Designing a nanobody against a Chitinophaga saposin B-type protein

A glutamate lies on a strand of our target, an acidic side chain at a site that also offers histidines, leucines and several loops. The target is a saposin B-type domain-containing protein from Chitinophaga, or possibly one domain of it. Every structure and outcome here is computed, and none has been tested by experiment.

Target: MEITFHILLHLKTMDGHENFGKFCMGHDREAAESIFHQLKGNSNVTDQCGLCLEFIEMHDNLPYNIRLMSCTLDQLAENVKIITKETFKRFAV

Starting nanobody: DVQLQESGGGLVQAGGSLRLSCAASGSISPNSERGWWRQAPGKEREFVARIIRQVFIELADSVKGRFTISIDSAENTLALQMNRLKPEDTAVYYCFANDGRAYWGQGTQVTVSS

Modelled complex:
């Protein structure tokens, strides 16, 4: 069984949410979760979520566990910076 | 222990409509992902639609504008309204739920004749 972690970026459209970006976070749960916990936004996605991040655990290419977070456009820019910086730090270490 | 049971499948002419339902036996978290996947003969199972807490809805490109996913007020019943059906929608449709553990239904056949 292969377990992988991803962060997906979604934008709300007339037809529901559309994925417009995907970060492959690898196989290490603690590393992937640590990065997601640093991201800025609101984990209580209860209203019209225009911009959403999805943290997803996949088992053999089927979804197993999902968490959502909403954020502003400015927060998205910071989150992409966080994801990129932390990912390269962890692989270099 | 949760079991999912699909209903509402059948034979319909192209351009017609069907409504699939998925009842859950047992307790599923209202924060769970619920959805539909389908498998045509000789093909791999493919994503159709999903809904999370009625605030996040995603549809496959091939069904956008034709299919609608919803959860009934009881939150144990998932629905898929399928309009303007095409022969390429012919497949076994599987109900899916994930609340930290994945559950699958046994499938219901949808056949769209030209």
């Amino acid at each position: 069984m292969e377990i992988t972690f991803h962060i997906l970026l979604h934008l709300k459209t007339m037809d529901g949410h559309e994925n417009f970006g995907k970060f492959c976070m690898g196989h290490d749960r603690e590393a992937a979760e640590s990065i997601f916990h640093q991201l800025k936004g609101n984990s209580n996605v209860t209203d019209q979520c225009g911009l959403c991040l999805e943290f997803i655990e996949m088992h053999d290419n089927l979804p197993y566990n999902i968490r959502l977070m909403s954020c502003t456009l400015d927060q998205l820019a910071e989150n992409v910076k966080i994801i990129t910086k932390e990912t390269f730090k962890r692989f270099a270490v | 222990d949760v079991q999912l049971q699909e209903s509402g499948g059948g034979l319909v002419q192209a351009g017609g409509s069907l409504r699939l339902s998925c009842a859950a036996s047992g307790s599923i978290s209202p924060n769970s992902e619920r959805g539909w996947w389908r498998q045509a003969p000789g093909k791999e199972r493919e994503f159709v639609a999903r809904i999370i807490r009625q605030v996040f809805i995603e549809l496959a490109d091939s069904v956008k504008g034709r299919f609608t996913i919803s959860i009934d007020s009881a939150e144990n019943t998932l629905a898929l309204q399928m309009n303007r059906l095409k022969p390429e929608d012919t497949a076994v449709y599987y109900c899916f739920a994930n609340d930290g553990r994945a559950y699958w239904g046994q499938g219901t056949q949808v056949t769209v004749s030209s």

Numbering runs sequentially along each chain, not by an antibody scheme. Substitutions are always in the binder, and each step is compared with the parent, the best design so far.

We begin with F56N in CDR2, where the phenylalanine rests against target H10, H17 and L68. Does this leave binding intact? Prediction: no, it impairs binding. The complex cannot be placed confidently, probably because a small polar amide cannot cover the surface that the ring does.

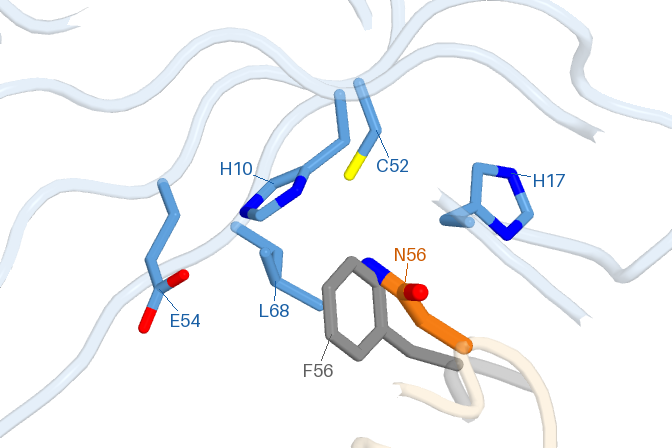
F56N beside target H10, H17 and L68, with the old side chain gray, the new one orange and target residues blue. Here and below, any dashes link polar atoms that lie close in one sampled model; only those that persist from model to model count as bonds in the text.

Next comes V55P+F56L+I57A+R101D. Besides the ring, this changes a valine against target V45 and T46, an isoleucine whose backbone bonds to target H17, and an arginine grazing target Y64. Tighter, looser or the same? Prediction: much looser, with no reliable placement. Altering three adjacent CDR2 contacts may be too disruptive, though no one substitution can be blamed.

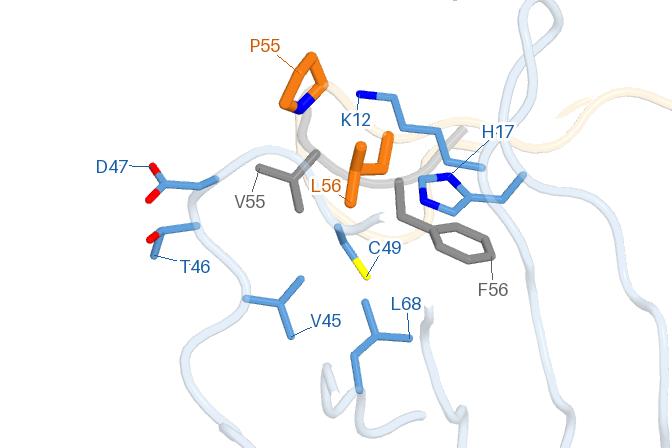
F56L and V55P laid onto the parent's pose, near target H17, V45, T46 and L68.

I52 in CDR2 leans on target I66 and L68. How does I52Y look for binding? Prediction: unremarkable, about unchanged, so the parent stays. Tyrosine keeps only L68, while new contacts with target L62, P63 and Y64 elsewhere may compensate.

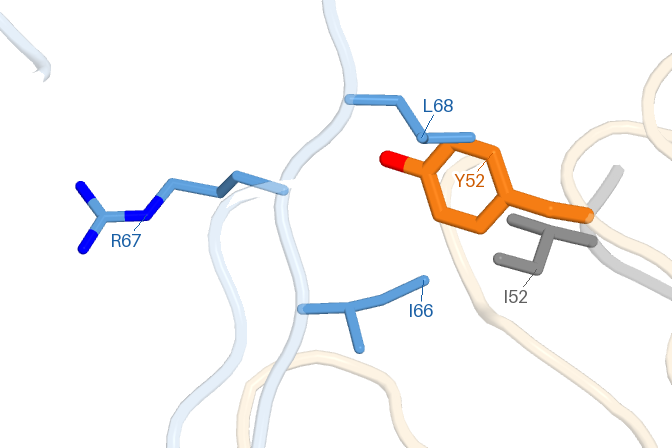
I52Y near target I66 and L68.

R50 forms a salt bridge with that glutamate, target E54, while L59 and A102 brush target D15 and P63. Judge R50A+F56Y+L59A+A102E, which also alters the ring: does binding drop? Prediction: yes, steeply, and no dependable pose emerges. Alanine cannot pair with the glutamate, which is one plausible cause among several.

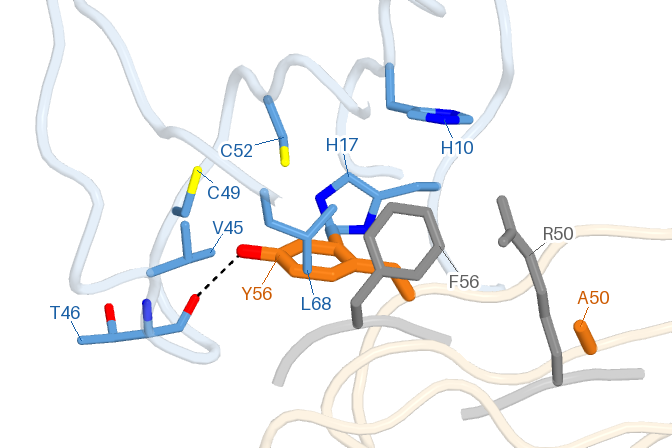
F56Y and R50A with target H10, H17, C52 and L68.

Does binding survive L59M, at the leucine that just reaches target D15? Prediction: yes, essentially intact, and leucine stays. Methionine makes the same glancing contact, suggesting a peripheral position.

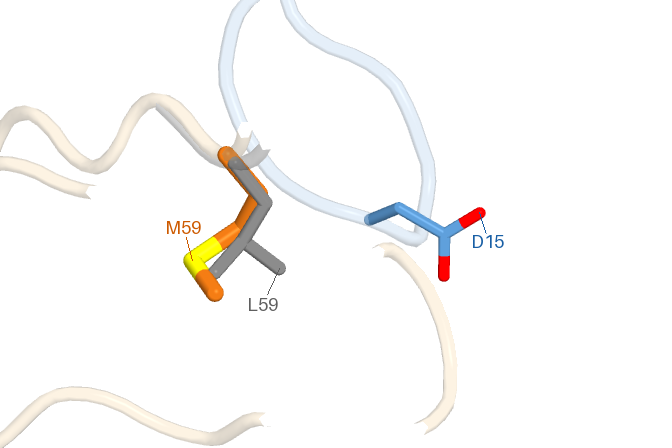
L59M beside target D15.

Now take R50K+R53A+Q54E+A102P. R50 holds the salt bridge, R53 skims target S43, V45 and L68, Q54 has no stable partner, and A102 in CDR3 skims target P63. What happens to affinity? Prediction: it rises sharply, and this becomes the parent. The pose shifts. Lysine keeps the bridge, A53 meets target V45, P102 meets target Y64, and the binder's new E54 stays free. N31 in CDR1 gains hydrogen bonds to the backbone of target S43 and V45, although F56 loses some packing. Removing the bulky R53 may let that target loop approach, but the four substitutions share the credit.

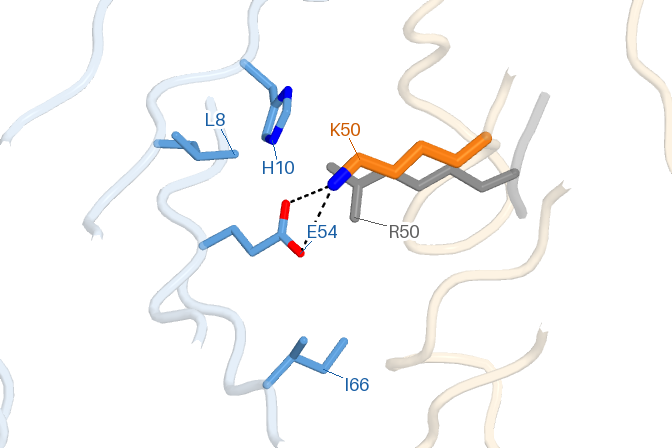
R50K with target H10, E54 and I66.

G100 in CDR3 lightly touches target N65 and I66. Does G100L leave binding intact? Prediction: yes, essentially untouched, and glycine stays. Leucine only grazes N65, so its bulk apparently finds nothing to fill.

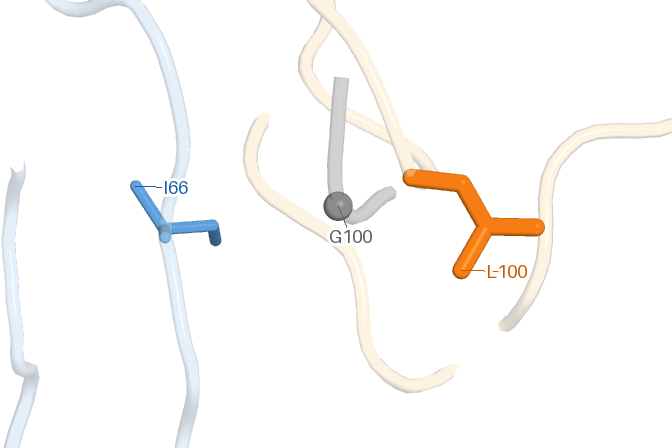
G100L near target I66.

Consider S32P+N98V+G100N+P102L. S32 and G100 are marginal contacts, N98 bonds to the backbone of target Y64 and touches target I66, and P102 lies on Y64. Tighter, looser or the same? Prediction: far looser. V98 packs against target P63, N65 and I66, while L102 moves to target L62. Valine's side chain cannot hydrogen-bond, and N31 also loses its bond to target V45, so lost polar anchoring may contribute.

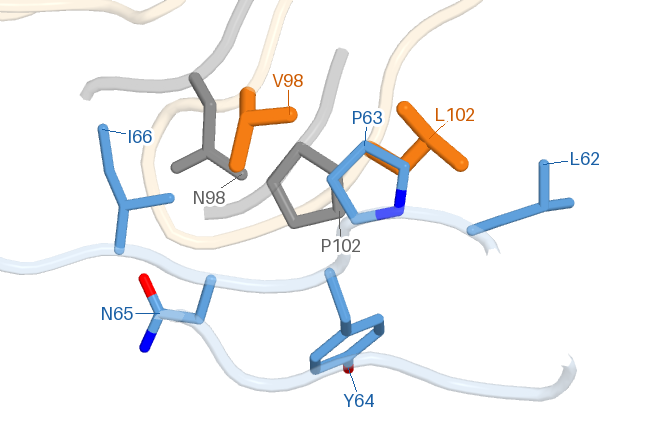
N98V and P102L along target L62 to I66.

E33 in CDR1 touches target I66 and sits close to target E54. How does E33P look? Prediction: promising; binding improves, and we have a new parent. Proline contacts target I66 and L68, and K50 and I52 pack against target E54, though a few contacts elsewhere go. Relief of repulsion between two carboxylates is the likely reason, perhaps helped by a stiffer loop.

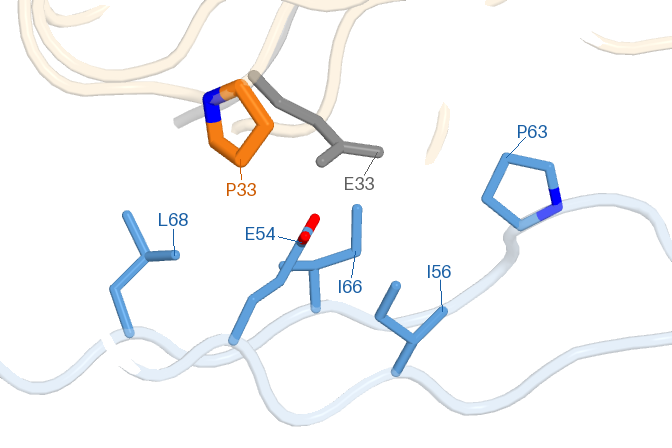
E33P with target E54, I66 and L68.

R101 in CDR3 now has no lasting target contact. Judge R101S: does binding drop? Prediction: no, it holds about steady, and arginine stays. Serine finds no partner either, so this side chain seems to matter little.

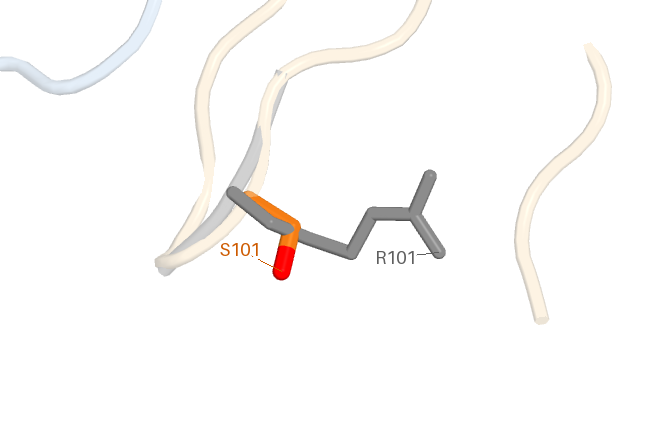
R101S, with no target residue close enough to draw.

I52V+V55G+I57H+E58Q reworks CDR2. In the parent, I52 contacts target H10, C52, E54 and L68, V55 contacts target K12 and D47, I57 rests on target G16, and E58 grazes target L8 and H10. Does binding survive? Prediction: yes, and it improves, making this the parent. In a shifted pose, G55 bonds backbone to backbone with target T46 and C49, as H57 does with target H17. V52 meets target V45, Q58 remains marginal, and N31 settles against target N44 and T46. Glycine plausibly lets the main chains approach, although its effect is not isolated.

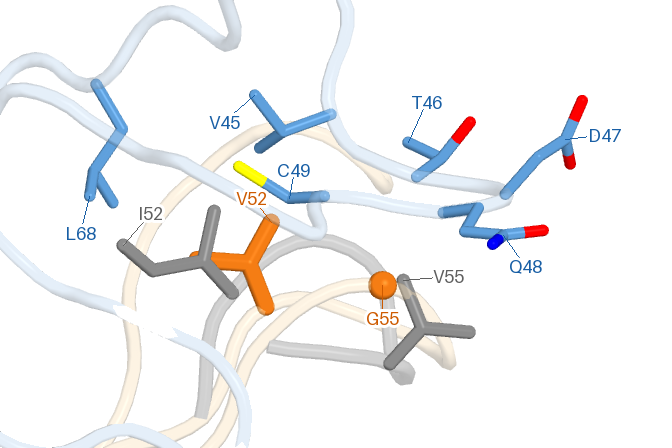
V55G and I52V near target V45, T46 and C49, with the old binder laid onto the new pose.

K50Y+F56Y+L59N+F96Y changes the bridging lysine, the ring against target H10, H17, C52 and L68, the peripheral leucine, and a CDR3 phenylalanine on target P63 and I66. What happens to affinity? Prediction: it falls sharply. Y50 offers target E54 only a neutral hydrogen bond, Y56 loses target H10, and N31 loses its bonds to the target loop. Those losses probably outweigh new hydrogen bonds such as that from Y96 to target P63.

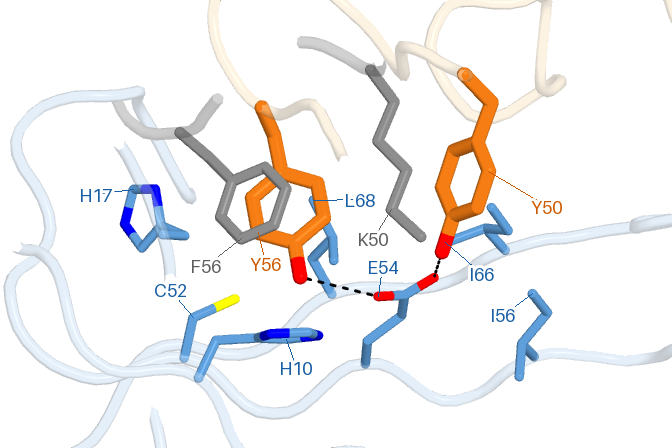
F56Y and K50Y with target H10, H17, E54 and L68.

A53 touches target T46, G55 makes its backbone bonds, F56 sits as before, and N98 now touches target N65 and bonds to the backbone of target I66. Does A53Y+G55F+F56H+N98D leave binding intact? Prediction: no, it impairs binding. H56 and D98 retain those partners, but Y53 and F55 pack against the target loop around V45, and the backbone bonds of position 55 and N31's hydrogen bonds disappear. The added bulk may hold that loop away.

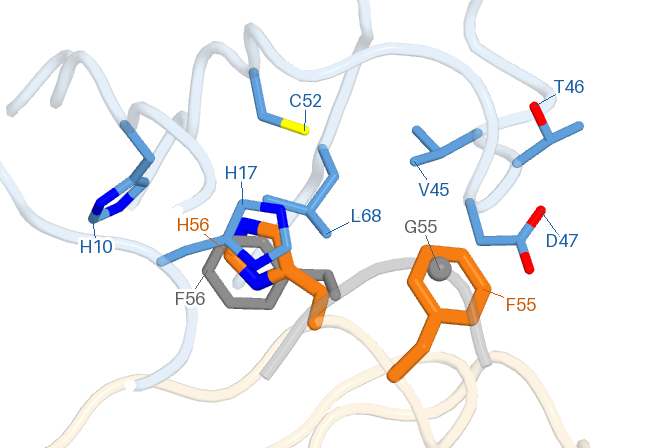
F56H and G55F with target H10, H17, V45 and T46.

P30N+N31H+G55W+F96I replaces a proline grazing target T46, both N31 and G55 with their bonds to the target loop, and the ring on target P63 and I66. Tighter, looser or the same? Prediction: much looser, with no trustworthy pose. Enlarging two residues that bond closely to one loop is a likely cause.

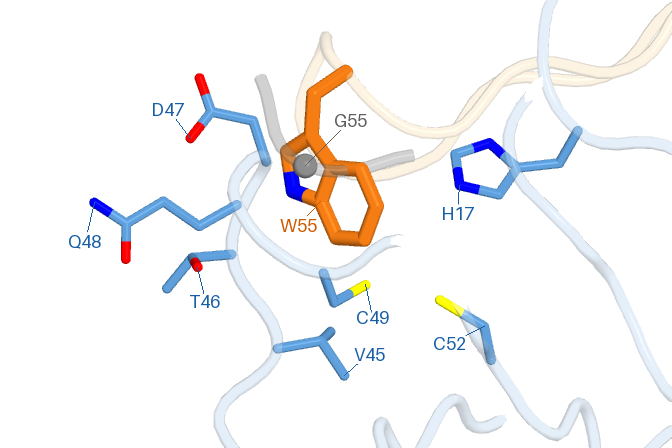
G55W near target V45, T46 and C49.

P33 lies on target I66, K50 bridges to target E54, Q58 skims target H10, H17 and N19, and F96 covers target P63 and I66. How does P33R+K50R+Q58N+F96W look? Prediction: very poor; binding deteriorates greatly. The bridge and the packing at 96 persist, and R33, R50 and N58 add hydrogen bonds to target I66, H10 and H17. Yet N31 loses its bonds, hinting that new hydrogen bonds need not repay a disturbed fit.

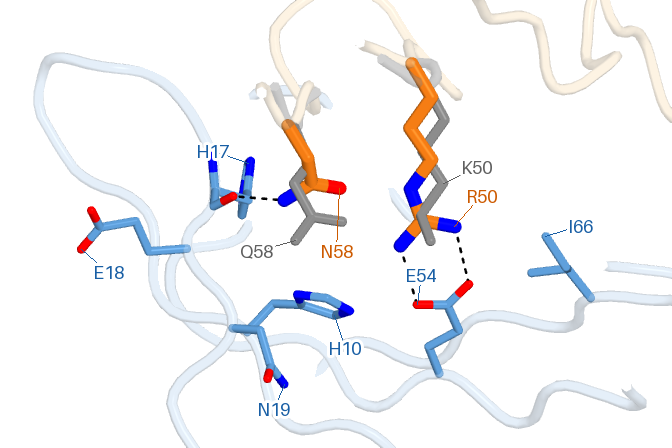
Q58N and K50R with target H10, H17 and E54.

N31 and A53 lie against the target loop around T46, while N98 and P102 follow the target strand from Y64 to I66. Judge N31Y+A53I+N98D+P102V: does binding drop? Prediction: yes, heavily. The pose shifts, and V102 gains a backbone bond to target Y64. But Y31 merely packs on target T46, and binder E54 and G55 lose their backbone bonds to it. The larger Y31 and I53 may crowd that loop.

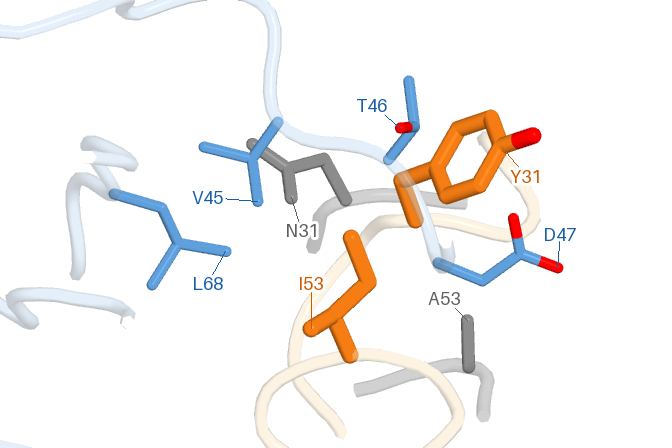
N31Y and A53I near target V45 and T46, with the old binder laid onto the new pose.

Does binding survive F96Y alone, at the ring on target P63 and I66? Prediction: yes, about intact, and phenylalanine stays. Tyrosine keeps both contacts, while N98 switches its bond from target I66 to Y64. The earlier loss involving F96Y therefore probably came from its companions.

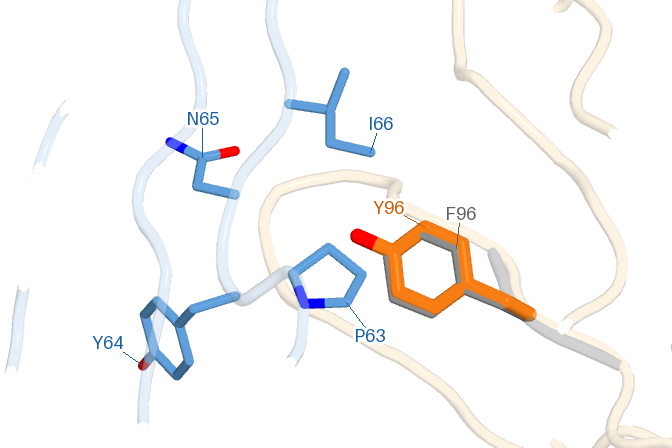
F96Y along target P63 to I66.

P33T+K50R+H57T+P102E changes the prolines on target I66 and Y64, the bridging lysine, and the histidine that touches target G16 and bonds to target H17. What happens to affinity? Prediction: it falls a long way. R50 keeps the bridge and E102 still meets target Y64, but the pose shifts, T33 moves to target P63, and T57 retains only the bond between backbones. N31 again loses its hydrogen bonds, possibly because CDR1 is less constrained without proline.

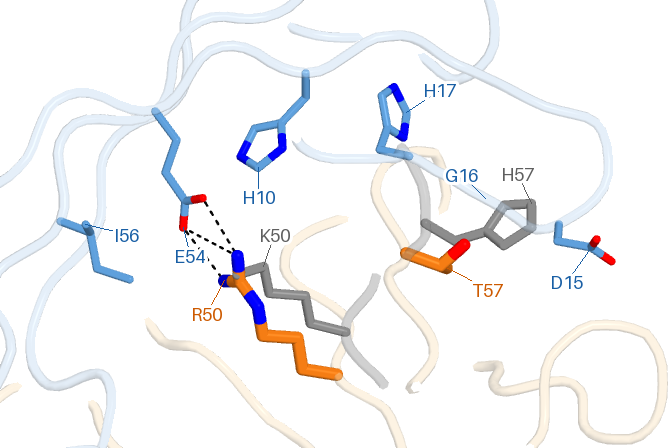
H57T and K50R with target G16, H17 and E54.

P33T+K50R+A53T+H57T spares P102 and instead changes the alanine on target T46. Does this leave binding intact? Prediction: no, it badly impairs binding. T33 stays on target I66, but T53 hardly reaches target V45, T57 loses target G16, and N31 loses much of its hold. The three substitutions shared with the previous step are suspects, though the contacts cannot separate them.

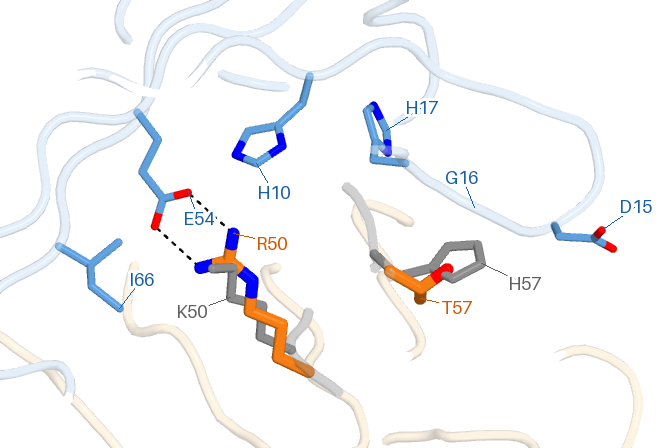
H57T and K50R with target H10, G16, H17 and E54.

The best design carries E33P+R50K+I52V+R53A+Q54E+V55G+I57H+E58Q+A102P. It is predicted to bind far better than the start, with a confidently modelled interface.

Final nanobody: DVQLQESGGGLVQAGGSLRLSCAASGSISPNSPRGWWRQAPGKEREFVAKIVAEGFHQLADSVKGRFTISIDSAENTLALQMNRLKPEDTAVYYCFANDGRPYWGQGTQVTVSS

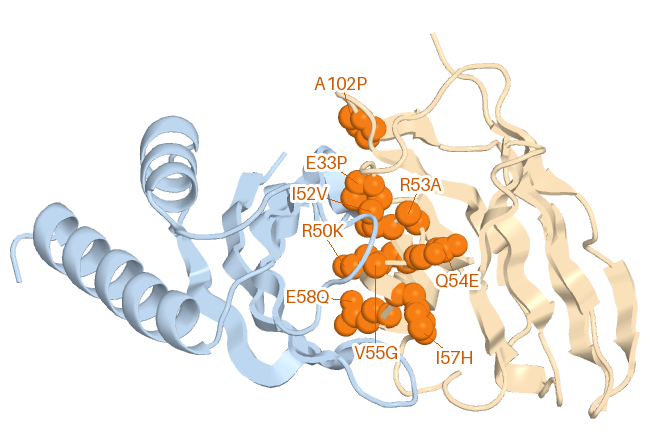
The final complex, with the target pale blue, the binder pale orange and side chains that differ from the start as orange spheres.

What does this target want? The predictions favor a close backbone fit to its loop from S43 to C49, with asparagine at binder position 31, a small residue at 53 and glycine at 55. They favor a positive side chain at 50, lysine in the best design, facing target E54, and proline rather than an acid nearby at 33. Phenylalanine suits position 56, against target H10, H17, C52 and L68, with H57 bonding to target H17. Along target P63 to I66, they favor phenylalanine or tyrosine at 96, a hydrogen-bonding residue at 98 and proline at 102. Positions 59, 100 and 101 tolerate the single substitutions tried.

The predictions argue against a small polar residue at 56 and, from combined substitutions only, against losing the charge at 50, adding bulk beside the target loop, or trading N31's hydrogen bonds for contacts elsewhere.